# Reading a nanobody interface on a PaaI family thioesterase, edit by edit

The residue that stands out on this face of the target is a tyrosine at the end of a helix, which many of the nanobody's side chains crowd around. The target is a PaaI family thioesterase from Lactobacillaceae, and the sequence shown may be one domain of it. Enzymes of this family typically cleave thioesters, often those of coenzyme A. The structures and binding effects described here are all computed from structural models; none has been measured.

Target sequence: MDLIKYLGIETIELTAQKVRLRLAVTPQVSQPAGLVHGGINCVLAETAASLGASYQLDKNQQAVGSQINTSHLCAVRQGWLWVQATPVRQGRRQEVWIARTYQKSPAETTSLSTVTLSIINST

Starting nanobody: QVQLVQSGGGLVQAGGSLRLSCAASVRDFSDYLMGWYRQAPGKQRELVADIITDDNTRYADSGKGRFTISRDNAKNTVYLQMNRLKPEDTAVYYCHALNLFNAADRAWGQGTQVTVSS

Structure prediction before any mutation:
Amino acid sequence: MDLIKYLGIETIELTAQKVRLRLAVTPQVSQPAGLVHGGINCVLAETAASLGASYQLDKNQQAVGSQINTSHLCAVRQGWLWVQATPVRQGRRQEVWIARTYQKSPAETTSLSTVTLSIINST
Amino acid sequence: QVQLVQSGGGLVQAGGSLRLSCAASVRDFSDYLMGWYRQAPGKQRELVADIITDDNTRYADSGKGRFTISRDNAKNTVYLQMNRLKPEDTAVYYCHALNLFNAADRAWGQGTQVTVSS
């Protein structure tokens, strides 16, 4: 079972310009204190950027995450945790995406990430 | 890696209908976002419709109300039903698949010509 399936991450919207995912907050994504583990924000951001960057790539290319920087802004306890990712730059060899996690709206951000992906040839 | 084989297409009079099919060689077809794109001469490839589940579909404005995307997970096949076809719908139509759980696992079909005569 891959990590995305294991965490129950659902793809709600996927285009080359915008990606929205969500997961239900369950014990498997929580730390012992009952809050969502901060690393979950990173997984959501990385996954969203990777799907968006990969969406219309040529068949012999891959988008590989090379850097992620995440600021954890608000604690999350229950309900649904969403991520919205949009590109800042979509170059030939590199893409940079901004991803925001939230529960109510993207404006009420619970974490903010910048994700850098290298575009490499598969062969 | 998903592999796609398209069928359907051809020549049809304006106002007519066609159904495009795309079969995938995979174990877990429900893991894939499936889509249809088209490319007319001198134009860029554009989305026509895509589908994650029967309740999560997206349509381009150009075909909205006339085109229906559907999937049969038992047959590993996605369909595009195109009704009330117009000459402007003339293009090569491409099937697309992206594994939602492994973004490196994606493919395009070989393309199918649709020609709508007036």
């Amino acid at each position: 079972m891959d990590l995305i399936k294991y965490l129950g991450i659902e793809t709600i919207e996927l285009t080359a310009q915008k990606v929205r995912l969500r997961l239900a907050v369950t014990p498997q994504v929580s730390q012992p204190a009952g809050l969502v583990h901060g690393g979950i924000n990173c997984v959501l951001a990385e996954t969203a950027a990777s799907l968006g960057a990969s969406y219309q790539l040529d068949k012999n290319q891959q988008a590989v995450g090379s850097q992620i920087n995440t600021s954890h802004l608000c604690a999350v306890r229950q309900g649904w945790l969403w991520v919205q990712a949009t590109p800042v730059r979509q170059g030939r060899r590199q893409e940079v995406w901004i991803a925001r996690t939230y529960q109510k709206s993207p404006a009420e951000t619970t974490s903010l990430s910048t994700v850098t992906l290298s575009i490499i040839n598969s062969t | 890696q998903v592999q796609l084989v398209q069928s359907g297409g051809g020549l049809v009079q304006a106002g007519g209908s066609l159904r495009l099919s795309c079969a995938a060689s995979v174990r877990d077809f429900s893991d894939y976002l499936m889509g249809w794109y088209r490319q007319a001469p001198g134009k860029q490839r554009e989305l026509v419709a895509d589908i994650i589940t029967d309740d999560n579909t997206r349509y381009a404005d150009s075909g909205k109300g006339r085109f229906t995307i559907s999937r049969d997970n038992a047959k590993n096949t996605v369909y595009l039903q195109m009704n009330r076809l117009k000459p402007e719908d003339t293009a090569v139509y491409y099937c697309h698949a992206l594994n939602l759980f492994n973004a490196a696992d994606r493919a395009w079909g070989q393309g199918t010509q649709v020609t709508v005569s007036s």

Residues are numbered sequentially along each chain, not by an antibody scheme. The tyrosine is the target's Tyr55. In the starting model, the binder's Leu33 and Leu98 pack against it, while Tyr37, Asp50, Arg58 and His96 hydrogen-bond to it. To one side lie the target's Asp2, Ile4 and Lys5, met by the binder's Phe101 and Asp31. The strand from Thr11 to Thr15 faces CDR2, and the loop from Gln56 to Lys59 faces Arg106 at the end of CDR3. Each variant below is compared with the reference, meaning the best design so far.

## 1. R58K

The edit R58K, in CDR2, is computed to be strongly favorable, so Lys58 enters the reference. Arg58 packs on the target's Thr15 and hydrogen-bonds to Tyr55 and to the backbone of Leu14. Lys58 keeps the first two contacts and gives up the third. Lysine probably works here because it retains the positive charge and long reach, but the contacts don't explain why it should beat arginine by so much.

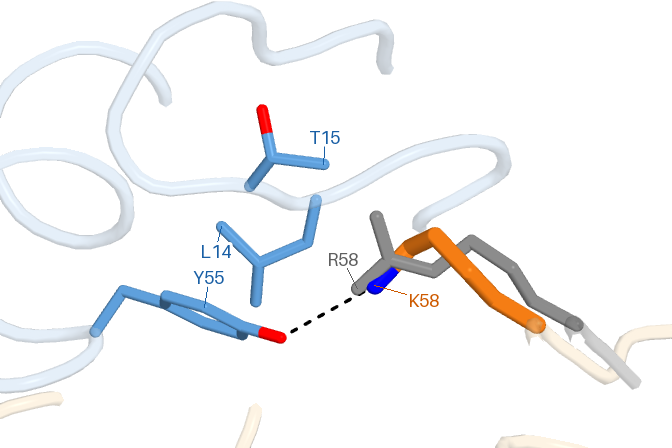
R58K beside the target's Leu14, Thr15 and Tyr55, with the old side chain in gray, the new one in orange and the target's residues in blue. Each close-up shows one of several predicted models, with close polar atoms joined by dashes; some don't hold up in repeat predictions, and the text doesn't count them.

## 2. K58E/N99T/A103S

Together, K58E in CDR2 and N99T and A103S in CDR3 are computed to be strongly unfavorable, and the reference stays. In the reference, Lys58 contacts the target's Thr15 and Tyr55, Ala103 packs on Ser50 and Leu51, and Asn99 grazes Leu51. The model of the variant is too uncertain to read contacts from. Reversing the charge at 58 is a plausible cause, though nothing separates it from the other two edits.

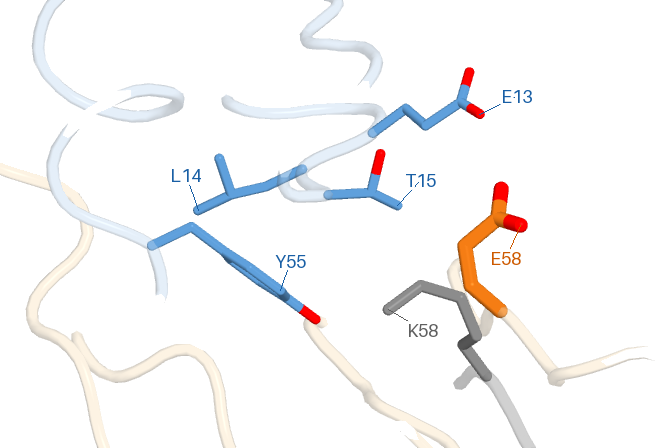
K58E, with the target's Glu13, Leu14, Thr15 and Tyr55.

## 3. T53S

T53S, a CDR2 edit, is computed to be neutral, and the reference keeps Thr53. Neither side chain has a lasting contact with the target. Serine is also small and carries a hydroxyl like threonine's, so a flat result is what one would expect.

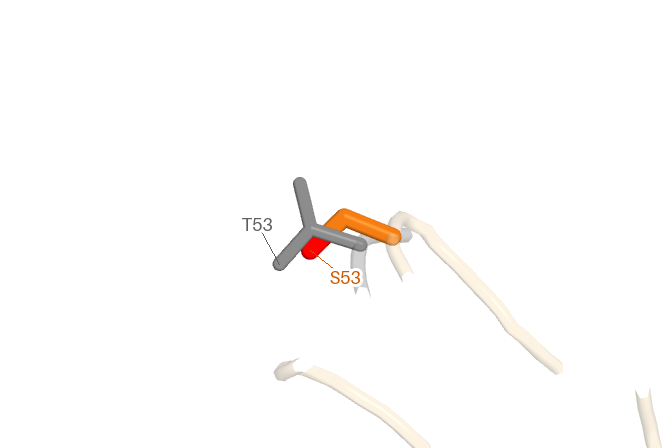
T53S, with no target residue close enough to be drawn.

## 4. N102R

For N102R, in CDR3, the computed effect is again close to nil, and Asn102 stays. Asn102 has no lasting contact with the target, while Arg102 only grazes Asp2. Opposite charges could attract here, but so light a touch probably adds little. The binder's Ala103 also loses its packing on the target's Ser50.

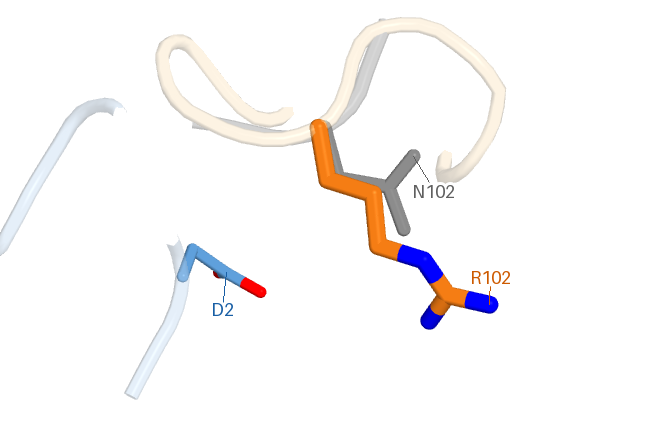
N102R, near the target's Asp2.

## 5. D28Y/F101W/A103Y

This variant joins D28Y in CDR1 to F101W and A103Y in CDR3, and it is computed to be strongly unfavorable. The reference is unchanged. There, Phe101 packs on the target's Ile4 and Lys5, Ala103 sits against Ser50 and Leu51, and Asp28 lies at the edge of Lys5. No dependable arrangement emerges for the variant. All three edits add bulk, which may be more than the site can hold, but the blame can't be assigned to any one of them.

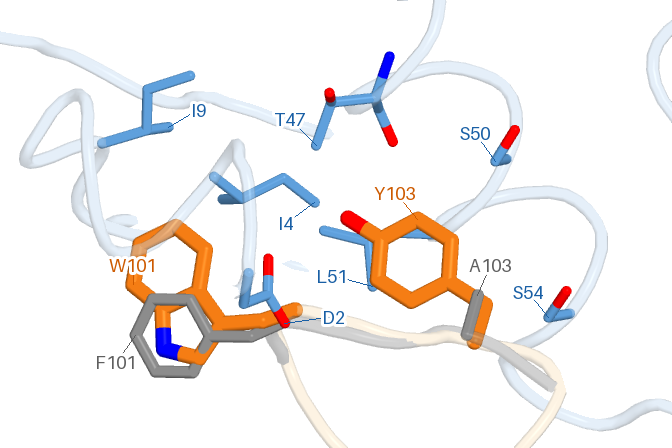
F101W/A103Y laid onto the earlier design's pose, with the target's Asp2, Ile4, Ile9, Thr47, Ser50, Leu51 and Ser54.

## 6. L98V

L98V, in CDR3, is computed to be unfavorable, so Leu98 stays. Leu98 packs on the target's Leu51, whereas Val98 turns up against Leu14 and Tyr55. The surroundings shift too: the binder's Leu33 and Asp50 lose their contacts with Tyr55, while Tyr37 and His96 gain some. Valine is just as greasy but smaller, so it probably fills this spot less well.

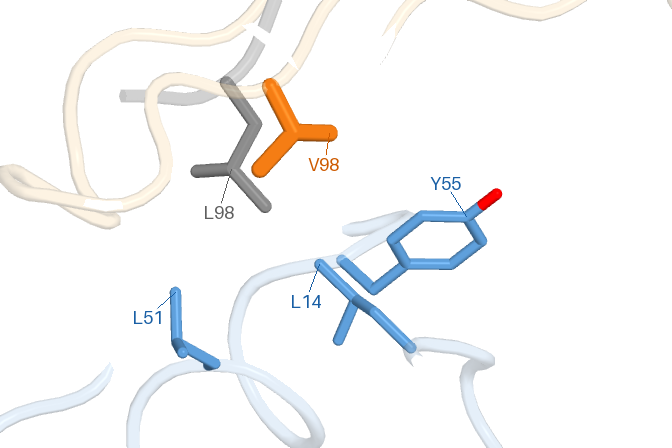
L98V, with the target's Leu14, Leu51 and Tyr55.

## 7. K58Y/R106K

K58Y in CDR2 with R106K in CDR3 is computed to be strongly unfavorable, and neither edit is kept. Tyr58 holds none of Lys58's contacts with the target's Thr15 and Tyr55. Lys106 still packs on the target's Leu57 and hydrogen-bonds to the backbone of Gln61, but the bonds Arg106 makes to the backbones of Leu57 and Asp58 are gone. Losing the positive charge at 58 may matter most, yet the pair doesn't isolate it.

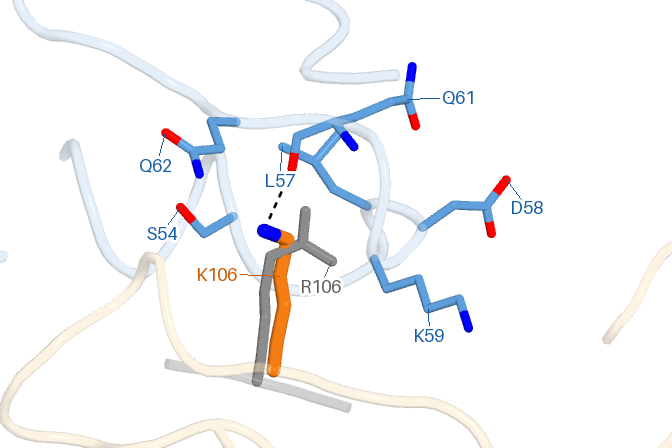
R106K, with the target's Ser54, Leu57, Asp58, Lys59, Gln61 and Gln62.

## 8. L33S/F101Y

L33S in CDR1 plus F101Y in CDR3 is computed to be neutral, leaving the reference as it is. Leu33 packs on the target's Leu14 and Tyr55; Ser33 is small and polar and only brushes Leu14. Tyr101 keeps Phe101's packing on Ile4 and Lys5, as might be expected of another aromatic ring. The binder's Lys58 loses its contacts, while its Tyr37 takes up new ones with Tyr55, so losses and gains may roughly cancel.

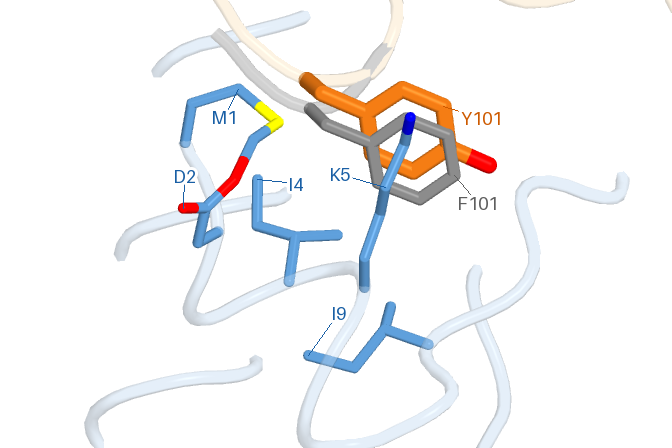
F101Y, with the target's Met1, Asp2, Ile4, Lys5 and Ile9.

## 9. L98V/F101H

L98V returns, now alongside F101H, also in CDR3, and the pair is computed to be neutral. The reference stands. Val98 packs on the target's Tyr55 instead of Leu51. His101 keeps the packing on Ile4 and Lys5 and adds both packing and a hydrogen bond to Asp2. Since L98V alone is predicted to cost binding, the polar contact from His101 may make up for it.

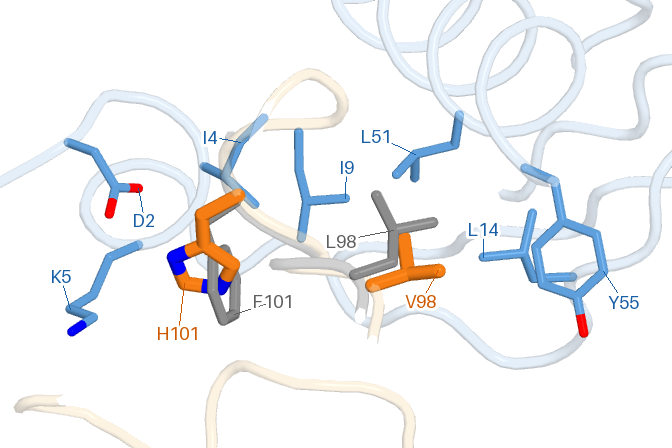
L98V/F101H, with the target's Asp2, Ile4, Lys5, Ile9, Leu14, Leu51 and Tyr55.

## 10. D50T

The CDR2 edit D50T is computed to be neutral, and Asp50 remains. Asp50 hydrogen-bonds to the target's Tyr55, whereas Thr50, shorter and uncharged, merely grazes it. Lys58 also loses its bond to that tyrosine, but the binder's Tyr37 and His96 gain bonds there. With so many polar neighbors, the tyrosine may not depend on any single one.

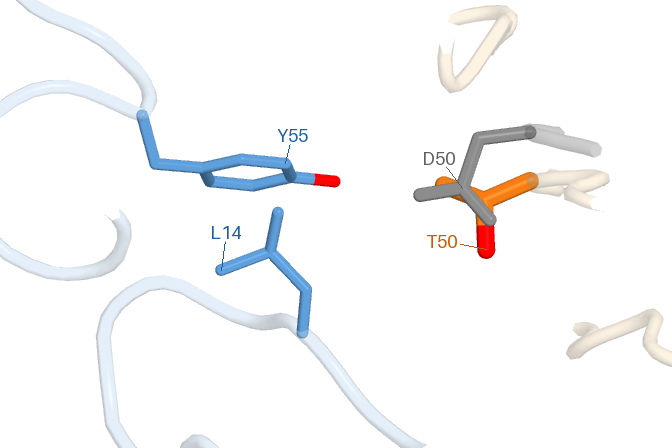
D50T, with the target's Leu14 and Tyr55.

## 11. N102S

N102S, in CDR3, is computed to be unfavorable, so the reference keeps Asn102. Neither asparagine nor serine holds a lasting contact with the target at this position, and no other contact changes. The contacts therefore leave the predicted loss unexplained.

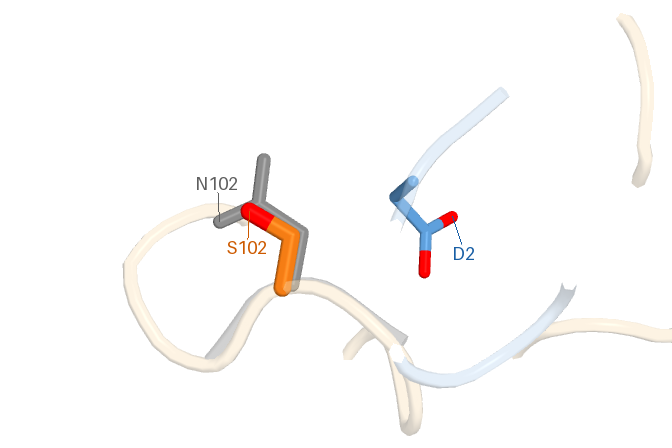
N102S, near the target's Asp2.

## 12. D28S/L33I/A103L

D28S and L33I in CDR1, combined with A103L in CDR3, are computed to be strongly unfavorable. None is carried forward. In the reference, Leu33 packs on the target's Leu14 and Tyr55, Ala103 on Ser50 and Leu51, and Asp28 skims Lys5. The variant's placement is too unsure to interpret. Leucine is larger than alanine and may crowd position 103, but that remains a guess while three edits move together.

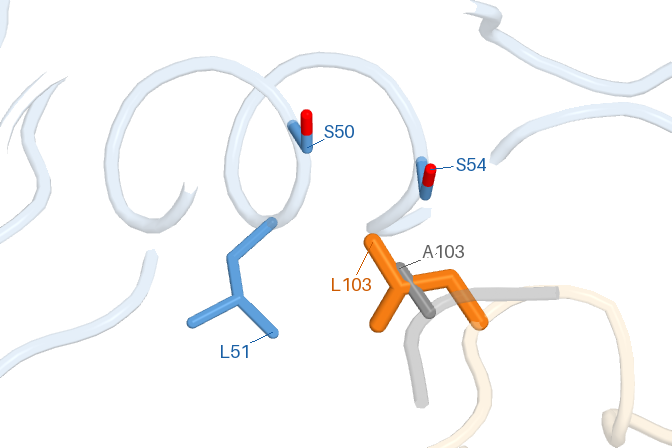
A103L, with the target's Ser50, Leu51 and Ser54.

## 13. N56D

N56D, in CDR2, is computed to be unfavorable, and Asn56 stays. Asn56 hydrogen-bonds to the backbone of the target's Ile12; Asp56 loses that bond and barely reaches the residue. The two side chains are nearly the same size, so the added negative charge is the likely problem.

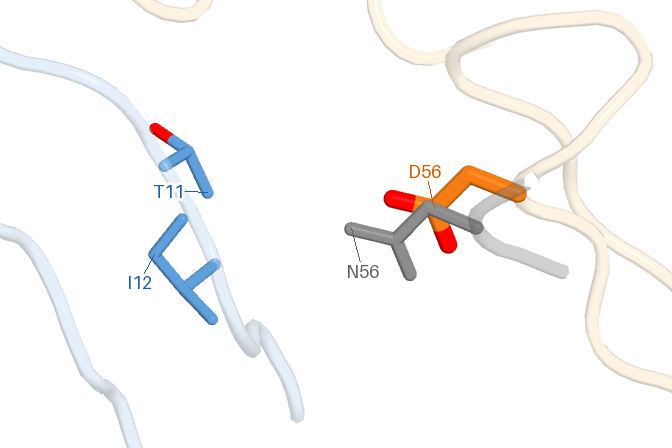
N56D, with the target's Thr11 and Ile12.

## 14. N56L/F101Q/R106W

N56L in CDR2 with F101Q and R106W in CDR3 is computed to be favorable, and all three edits join the reference. Leu56 replaces a hydrogen bond with packing on the target's Ile12. Gln101 packs on Asp2, Ile4 and Lys5 and also bonds to the backbone of Lys5. Trp106 gives up Arg106's backbone hydrogen bonds and spreads over Leu57, Asp58 and Lys59. Greasy and aromatic surface may suit these spots, but the credit belongs to the trio.

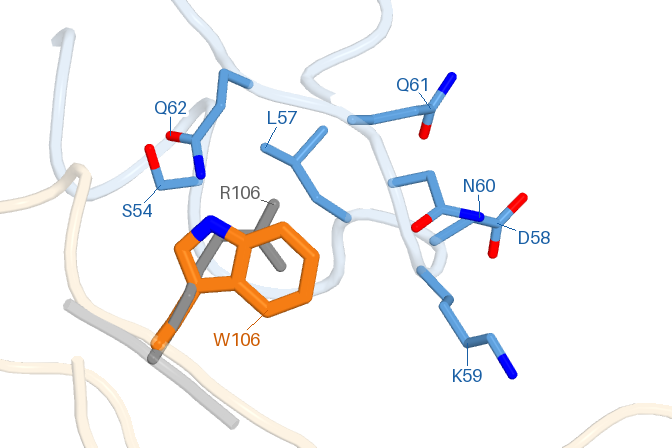
R106W, with the target's Ser54, Leu57, Asp58, Lys59, Asn60, Gln61 and Gln62.

## 15. I52T/L100I

I52T in CDR2 and L100I in CDR3 are together computed to be strongly unfavorable, and the reference holds. Ile52 and Leu100 both pack on the target's Thr11. With both changed, the model no longer gives a trustworthy placement. Threonine is more polar than isoleucine and may weaken the greasy contact, though L100I could equally contribute.

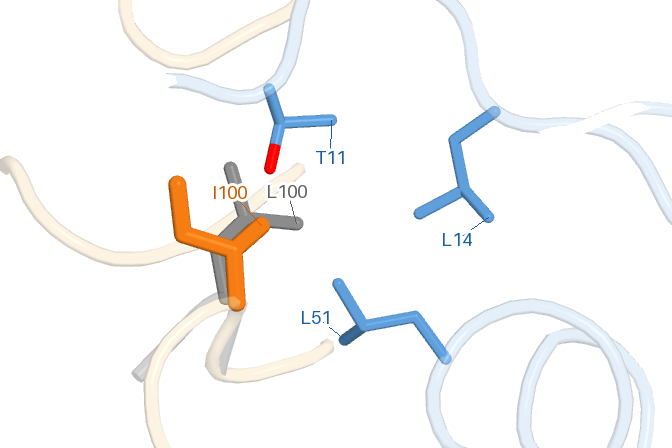
L100I laid onto the earlier design's pose, with the target's Thr11, Leu14 and Leu51.

## 16. Q101F/W106K

Q101F and W106K, both in CDR3, are computed to be neutral as a pair, so Gln101 and Trp106 stay. Phe101 keeps the packing on the target's Ile4 and Lys5 but loses Asp2 and the bond to Lys5's backbone. Lys106 packs only on Leu57, though it gains a hydrogen bond to the backbone of Gln61. Greasy and polar contacts seem able to stand in for one another here.

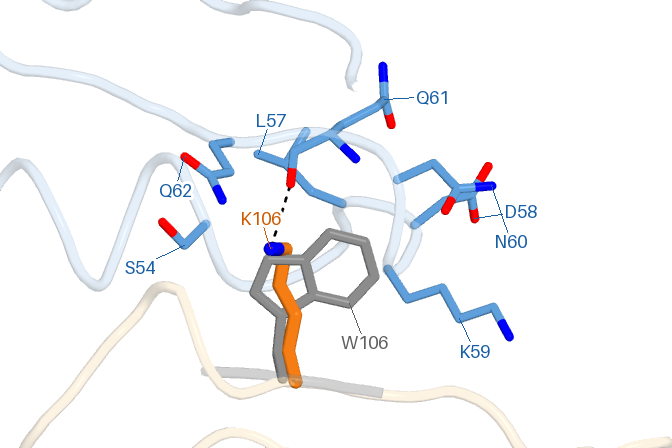
W106K, with the target's Ser54, Leu57, Asp58, Lys59, Asn60, Gln61 and Gln62.

## 17. D31N/W106F

D31N in CDR1 and W106F in CDR3 are computed to be favorable together, and both enter the reference. Asp31 forms a salt bridge with the target's Lys5; Asn31 has no charge and only grazes it. Phe106 still packs on Leu57 and Asp58 but leaves Lys59, which the binder's Trp108 now covers along with Gln56. A smaller aromatic ring may make room for that tryptophan, but the pair doesn't show which edit helps.

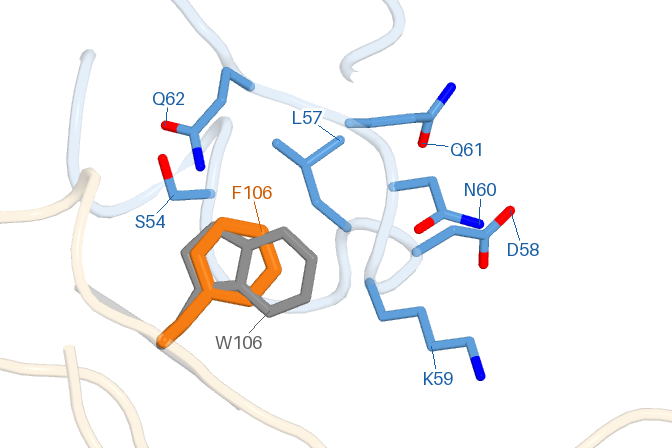
W106F, with the target's Ser54, Leu57, Asp58, Lys59, Asn60, Gln61 and Gln62.

## 18. N99A/L100R

N99A and L100R, neighbors in CDR3, are computed to be strongly unfavorable, and the reference is kept. Leu100 packs on the target's Thr11, and Asn99 just touches Leu51. The variant has no reliable placement. Putting a large, charged arginine where leucine packs is the likelier fault, though N99A is not ruled out.

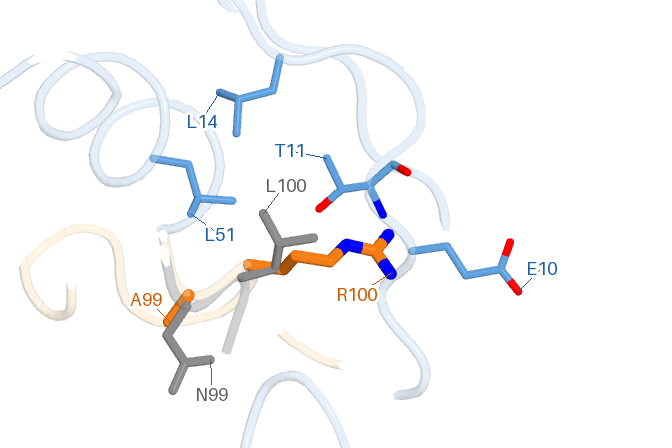
N99A/L100R laid onto the earlier design's pose, with the target's Glu10, Thr11, Leu14 and Leu51.

## The best design

The best design is the reference set by D31N/W106F. It differs from the start by D31N, N56L, R58K, F101Q and R106F, and its predicted binding is far better.

Final nanobody: QVQLVQSGGGLVQAGGSLRLSCAASVRDFSNYLMGWYRQAPGKQRELVADIITDDLTKYADSGKGRFTISRDNAKNTVYLQMNRLKPEDTAVYYCHALNLQNAADFAWGQGTQVTVSS

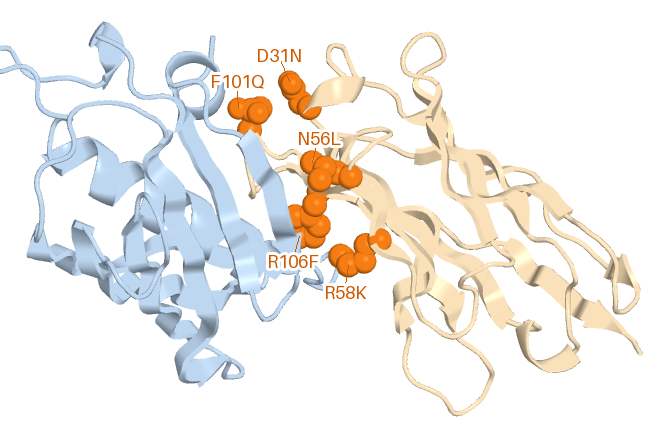
The whole final complex, with the target in pale blue, the binder in pale orange and the side chains that differ from the start as orange spheres.

## What this target wants from a binder

The predictions favor a cluster of contacts around the target's Tyr55. Lysine at 58 is the best-supported choice, since R58K was tested alone; glutamate and tyrosine there appear only in variants that fare far worse, always with other edits. Asp50 also bonds to Tyr55, yet threonine is tolerated in its place.

Greasy side chains suit the middle of the site. Leu98 is preferred to valine, although His101 may offset that loss. Ile52 and Leu100 cover the target's Thr11, and the variants that alter them do badly, but never through a single edit. Ala103 is best left small: serine, tyrosine and leucine all occur in failing groups, so the evidence is suggestive only.

Around the target's Asp2 to Lys5, position 101 is forgiving. Glutamine belongs to the best design, and phenylalanine, tyrosine and histidine all hold up in pairs. The salt bridge from Asp31 to Lys5 seems dispensable. Against the loop at Leu57 and Asp58, an aromatic residue at 106 is favored, with lysine a near match in one pair.

The edits to avoid are a negative charge at 56, serine at 102 and, more tentatively, a charged side chain at 100. In the final model neither Asn31 nor Leu56 keeps a lasting contact with the target, so their share in the predicted gain remains open.